# Fitting a minibinder to a protochlorophyllide reductase subunit

A surface that mixes exposed hydrophobic side chains, positive charges and free backbone groups poses a chemical problem: a binder must cover the greasy parts without burying polar atoms unpaired. Here that surface belonged to the light-independent protochlorophyllide reductase iron-sulfur ATP-binding protein. All structures and binding effects described here were computed, not measured.

Target sequence: MKMKMAITGKGGVGKTTFSAIMSKIYAEEGYNVLAVDADPDPNLALALGFPKEISDEIVPISEMKKLVAERTNSTPGSFGKMFKINPKVDDIPERYCKEYKGVRLLTMGTVDTGGTGCFCPENVLLKKLTSHLMLQNKDIVIMDMEAGIEHLGRGTAQGVDVFIVVVEPGIRSIQTFKHVKKLAKDIGIEKIFVVANKIRNKKDEEFVLENVDEKECLGFIHYSDTVGSSDRVNQSPYDSNKETVQEVKNIKQKLEMGVF

Starting minibinder, 84 residues: GRAANMRLFMRWIDHVWDALDFEGEAKKESAEELIDDIDAEIEKGLSKNMRKMAGQFKKIARLIKDGEAEKVAEEVVDVNFGDN

In silico complex, binder last:
Amino acid sequence: MKMKMAITGKGGVGKTTFSAIMSKIYAEEGYNVLAVDADPDPNLALALGFPKEISDEIVPISEMKKLVAERTNSTPGSFGKMFKINPKVDDIPERYCKEYKGVRLLTMGTVDTGGTGCFCPENVLLKKLTSHLMLQNKDIVIMDMEAGIEHLGRGTAQGVDVFIVVVEPGIRSIQTFKHVKKLAKDIGIEKIFVVANKIRNKKDEEFVLENVDEKECLGFIHYSDTVGSSDRVNQSPYDSNKETVQEVKNIKQKLEMGVF
Amino acid sequence: GRAANMRLFMRWIDHVWDALDFEGEAKKESAEELIDDIDAEIEKGLSKNMRKMAGQFKKIARLIKDGEAEKVAEEVVDVNFGDN
């Protein structure tokens, strides 16, 4: 089975925890999994439980200045120069991913636009790499990204099988979902779902269902002190809370019934 | 001005990326739409630097339209947002 999943949400809602648990569930089931950290604050390695020895060696692709310069025929971060806009990227996942317990991790990084917009050689490389991952890769790809669709476009959207917005029960999180849903639909993504995290009680569930269509909601993940404590001791939430893992398994099952 | 030129460039480069990612007839249609967009902007009038970029983007779009998208990997664009 192959599946291209994009997971997003407002900062602090727990999207990276969801991405990590989903990645580890697929890996435990024997699938080839490529987890892609596309958040400007990259925490997916920690959430996946990568040992410090491996995670300390991670260099985001956007920070590999020599690679960026070579592939785009440019000086990193420069403007007003001739450069390639369709760089070669097909070898990057194999060369630069890190692997631990069946999950391969690629850390994209981000770019500082400095008020000139999102145009620079790094962004060109990241955009083309995203396209390759979503359109050409044959694995389970789980992309953990900041709220928005910055790395996706109309052509890349064809490769996205599922777009998941992680929310918490609050007005601002729901507004973010509605905004991101519109952006995703505008580029042609059809399967857009909600996962509601940090649920404390039935009233929280009711709030979410009053603000999103029930058919768009894949499920609820209850608030857990254990998941928060995992970060303090560098432990994956996958290993620390069996109830949360089971809730994600239920969401995965519902997702797979709706996609296939 | 410079800001308008940058927005136009961003529209064209996004369009190239989308066209490269489409398959089959959608790829050809996307490339044709880009050519039409560029021609419309040329008709409205472009600065010297933007007209040069328009020519470069049209060359790229024609490669995509004609089934030669792999050759786009060797194409470069001279990025300059000045009005001169």

Each mutant was made from, and compared with, the best design so far, called the template. Mutations always refer to the binder.

## 1. M6E + V76F

Binder M6, in helix 1, had no steady partner, while loop residue V76 lay against target M82, F83 and K84. The mutant was predicted to bind worse and was dropped. E6 only grazed target C118, and F76 kept the valine's partners. Binder V16 and V72 lost target I85 and N86, respectively, suggesting a less snug fit.

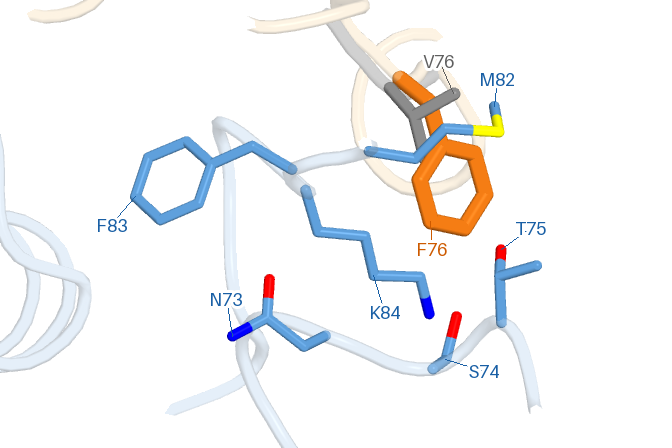
V76F near target M82, F83 and K84, with the old side chain gray, the new one orange and target residues blue. Each close-up shows one of several predicted models, with close polar atoms joined by dashes; some don't hold up in repeat predictions, and the text doesn't count them.

## 2. I13W + D21Q + V76D

In helix 1, I13 touched target I85 and F119, while D21 formed a salt bridge with target K128 and hydrogen bonds with S131 and T156. V76 covered target M82 to K84. Predicted binding was far worse, with no reliable placement of the binder, so the template stayed. Tryptophan's bulk or a charge beside hydrophobic residues may have interfered.

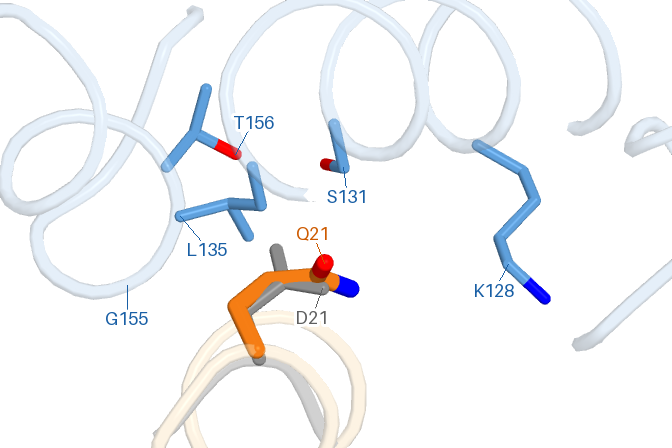
D21Q beside target K128, S131 and T156.

## 3. M6L + F22L + V76I

These hydrophobic exchanges replaced the unengaged M6, V76 on target M82 to K84, and loop residue F22 on target R154, G155 and Q158. The mutant came out far behind in the prediction and was discarded. No trustworthy complex emerged to show why.

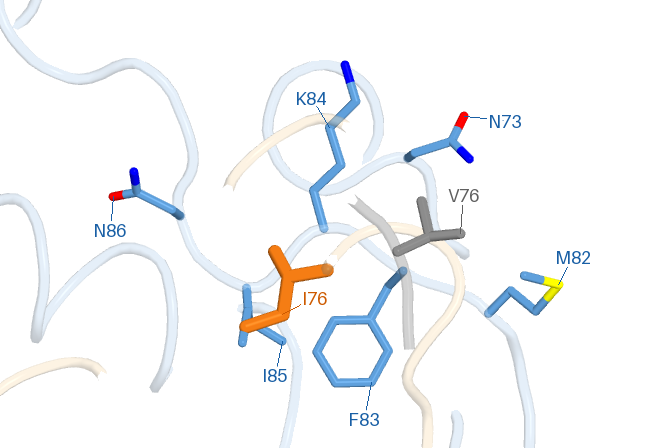
V76I, laid onto the template's pose, near target M82, F83 and K84.

## 4. V76T + V77A

V76 rested on target M82 to K84; its strand neighbor V77 paired backbones with target F83 and touched I85. The mutations were expected to hurt and were not kept. A77 preserved the pairing but no longer reached target I85, a plausible cost of shortening the side chain. Helix 1 contacts also shifted around target F119.

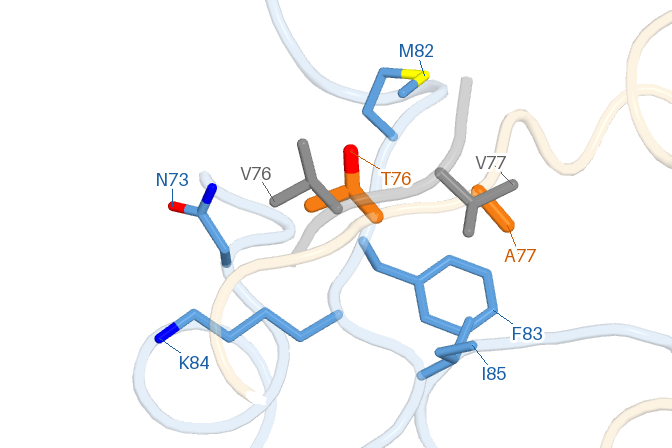
V76T + V77A alongside target M82, F83, K84 and I85.

## 5. W17Q + D21N

W17, in helix 1, hydrogen-bonded to the backbone of target I85 and leaned on V124 and K127. Binder D21 paired with target K128 and bonded to S131 and T156. This mutant was predicted to bind far better and became the template.

Q17 hydrogen-bonded to the target backbone at I85, V124 and K128. N21 gave up the salt bridge but kept the bonds to target S131 and T156. An amide can both donate and accept hydrogen bonds, so glutamine probably suited this exposed backbone better than tryptophan, although neither mutation was tested alone.

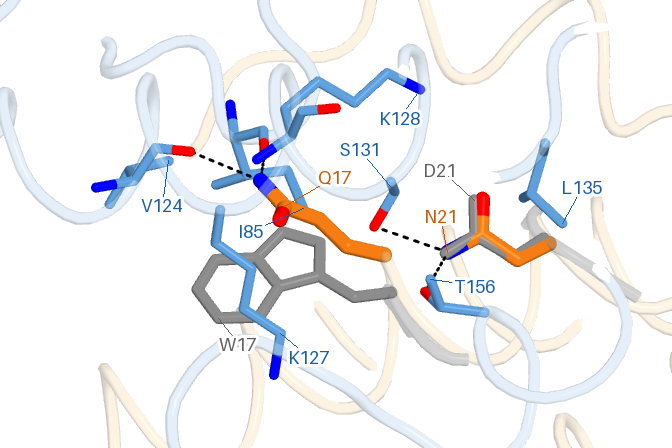
W17Q + D21N among target I85, V124, K128, S131 and T156.

## 6. D14E + L20V + V72A

In helix 1, D14 formed a salt bridge with target K127 and L20 touched target N86, which V72 of helix 4 also brushed. The combination was predicted to be strongly deleterious and was rejected. Its binding geometry was too uncertain to explain the cost of such conservative changes.

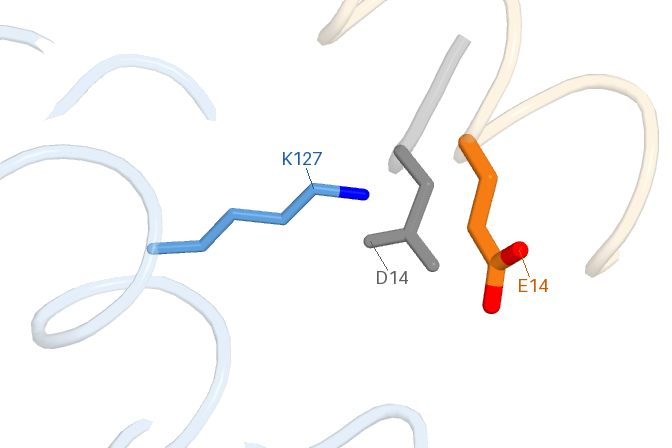
D14E next to target K127.

## 7. N5R + I13T

N5, early in helix 1, had no lasting contact, whereas I13 sat among target F83, I85 and V124. The mutant was a poorer predicted binder, leaving the template unchanged. R5 found no partner, T13 lost target F83, and binder F9 and M10 left target F79. The rearranged packing may have mattered, but neither mutation could be blamed individually.

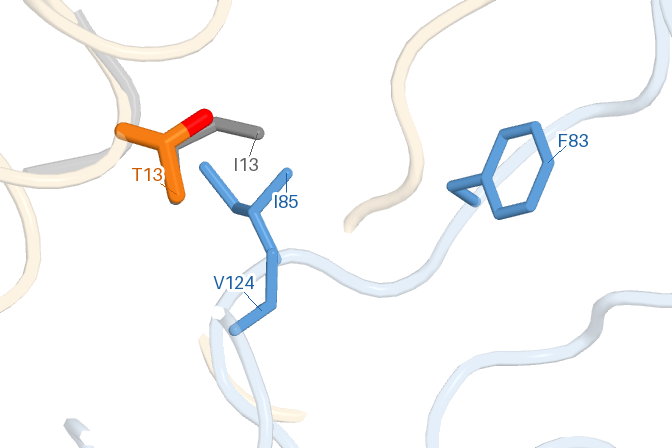
I13T facing target F83, I85 and V124.

## 8. M6E + D14Y + D78E

M6 now touched target F119, D14 paired with target K127, and strand residue D78 lay on target M82. The mutant came out ahead in the prediction and was adopted as the template.

E6 hydrogen-bonded to the backbone of target C118 and F119. Y14 stayed against target K127 without the salt bridge, and E78 stayed on target M82. A carboxylate suits a loop's free backbone NH groups, which may explain the gain. E6 had made no such bonds in mutant 1, so its role apparently depended on context.

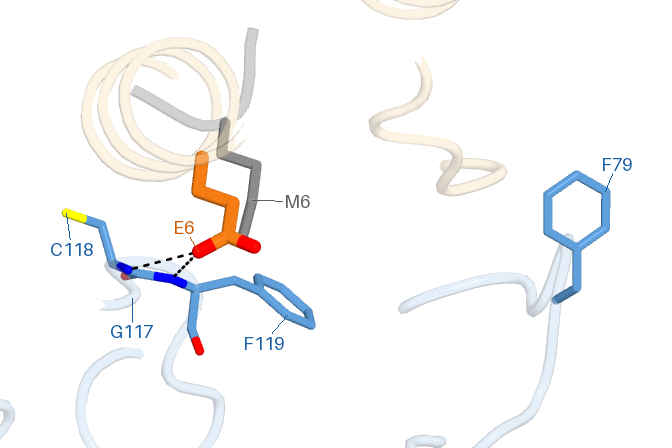
M6E beside target G117, C118 and F119.

## 9. N21D + V76F

N21 hydrogen-bonded to target S131, T156 and Q158, and V76 still covered target M82 to K84. The pair was predicted to be roughly neutral and was not carried forward. D21 lost the bond to target T156, while F76 added target N73 and binder D18 gained a salt bridge with target K127. Gains and losses may have cancelled.

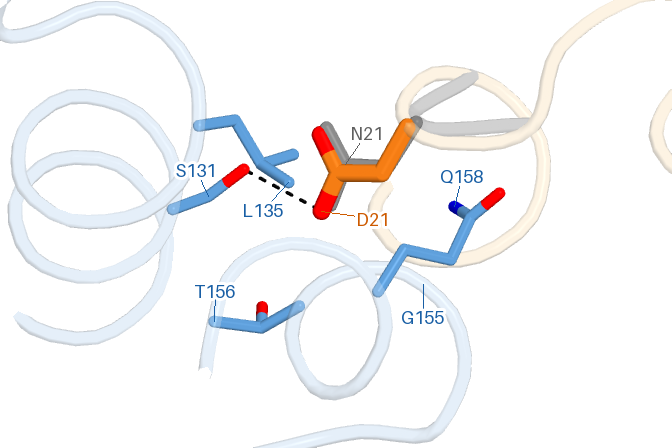
N21D near target S131, T156 and Q158.

## 10. Q17R + F22H + V72I

Q17 bonded to the backbone of target I85 and V124, F22 lay across target R154, G155 and Q158, and V72 skimmed target N86. The mutant was predicted to bind far worse and was set aside. R17 traded its backbone bonds for one to target N86 and brought positive charge close to K128. Repulsion and lost bonds were likely causes, although the other mutations may have contributed.

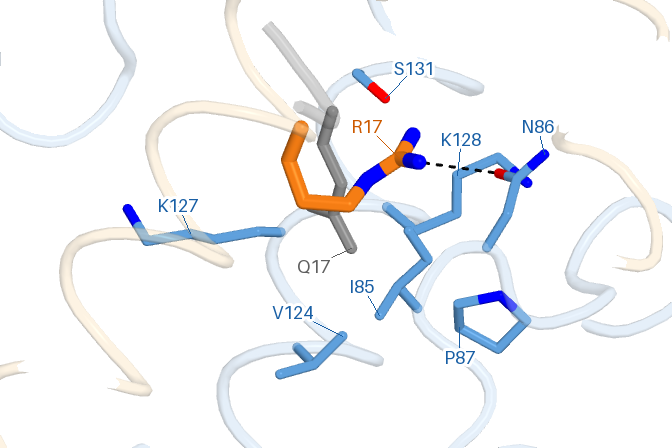
Q17R among target I85, N86, V124 and K128.

## 11. E6W + V16L + E78W

E6 bonded to the backbone of target C118 and F119, V16 in helix 1 touched target I85, and E78 touched target M82. These enlargements were expected to hurt greatly, and the template stood. W6 remained against the loop without hydrogen bonds, probably a loss that the new bond from W78 to the backbone of target G80 could not offset.

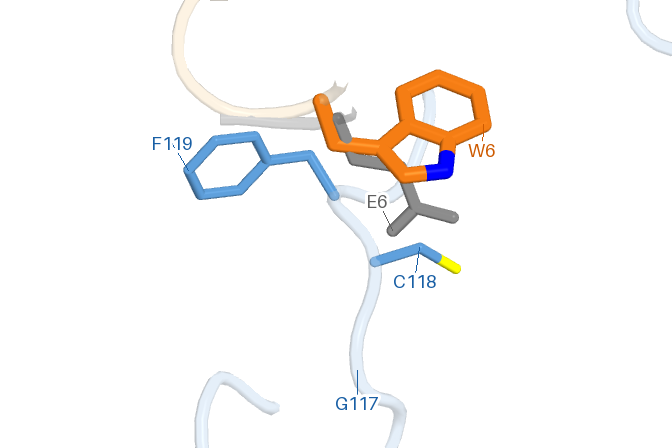
E6W against target G117, C118 and F119.

## 12. D18E + N21H + E75D

D18, in helix 1, bonded to the backbone of target R154 and G155. N21 bonded to target S131 and T156, and loop residue E75 grazed target F83 to I85. The mutant fell behind in the prediction and was dropped. H21 lost target T156, yet E18 bonded to it and paired with target K127, while D75 paired backbones with target I85. These contacts did not readily explain the result.

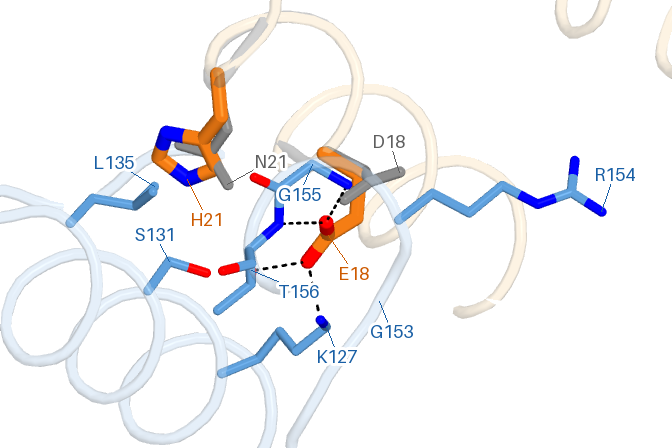
D18E + N21H near target K127, S131, G155 and T156.

## 13. D18Q + I60L + F81M

D18 held the backbone of target R154 and G155, I60 in helix 3 scarcely reached target I85, and loop residue F81 met target F119. The changes were predicted to be deleterious and were not retained. L60 and M81 both packed against the target, but Q18 lost the backbone bonds, suggesting that this target loop preferred a carboxylate.

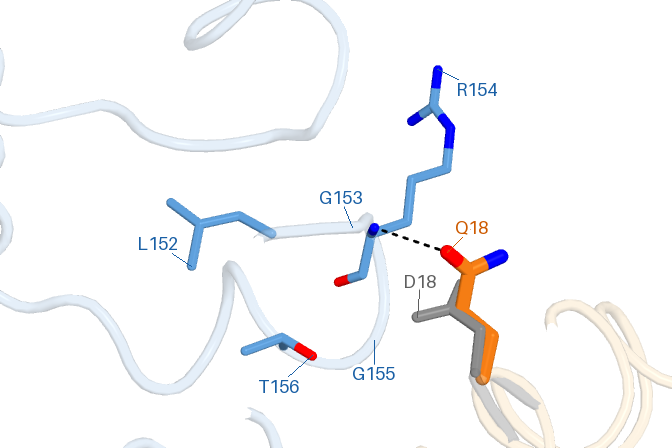
D18Q beside target G153, R154 and G155.

## 14. I13T + A73D + V76F

I13 contacted target F83, I85 and V124, A73 in helix 4 brushed target N86, and V76 lay on target M82 to K84. This mutant was a better predicted binder and became the template.

D73 hydrogen-bonded to target N86 and made a backbone hydrogen bond with K84. F76 reached target N73, while T13 again lost target F83. Since I13T and V76F had appeared earlier without a predicted gain, A73D was a plausible contributor, but it was never isolated.

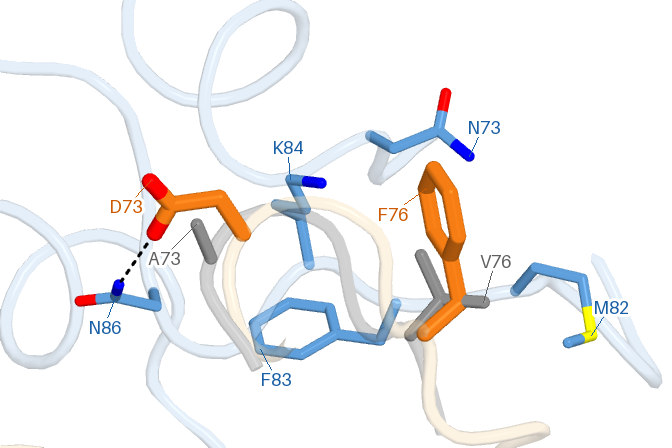
A73D + V76F near target N73, K84 and N86.

## 15. E6D + F57Y + E78S

E6 bonded to the backbone of target F119, F57 in helix 3 touched target I85, and E78 rested on target M82. The mutant came out far behind in the prediction and was rejected. Y57 kept its contact, but D6 lost target F119 and S78 only skimmed target K81 and M82. Both side chains were probably too short.

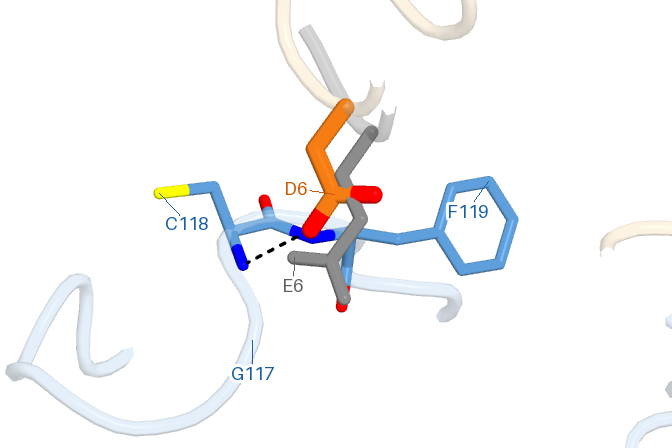
E6D beside target G117, C118 and F119.

## What the target wants from a binder

Mutant 14 was the best design overall and was predicted to bind far better than the start, with a confidently modelled interface. It carried M6E + I13T + D14Y + W17Q + D21N + A73D + V76F + D78E.

Final sequence: GRAANERLFMRWTYHVQDALNFEGEAKKESAEELIDDIDAEIEKGLSKNMRKMAGQFKKIARLIKDGEAEKVDEEFVEVNFGDN

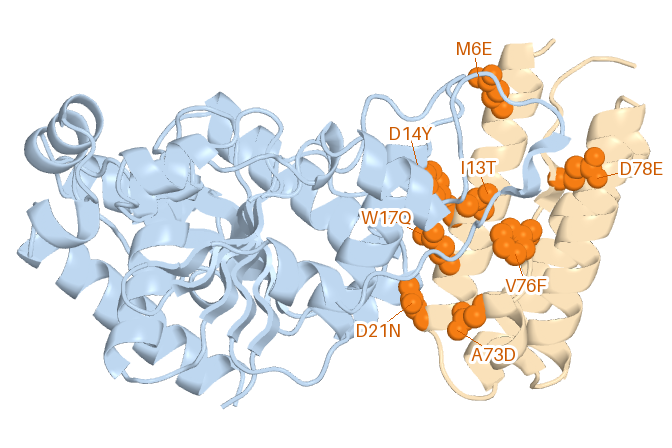
The final complex, with the target pale blue, the binder pale orange and side chains that differ from the start as orange spheres.

The predictions favored a helix 1 whose polar side chains reached the target's backbone: glutamate at binder position 6, glutamine at 17 and aspartate at 18. Asparagine at 21 and aspartate at 73 supplied hydrogen bonds to target S131 and N86, respectively.

They also favored hydrophobic cover around those bonds. Binder F9, M10 and F81 met target F119; binder V16, F57 and V77 met target I85; and binder F22 lay over target R154 and G155. The binder's strand paired with target K81 and F83, with binder F76 and E78 covering target M82.

Changes to avoid, by these predictions, included positive charge at binder position 17, tryptophan or aspartate at 6, loss of the carboxylate at 18, replacement of F22, and shorter side chains at 77 or 78. Because every mutant combined several mutations, each of these preferences remains an inference.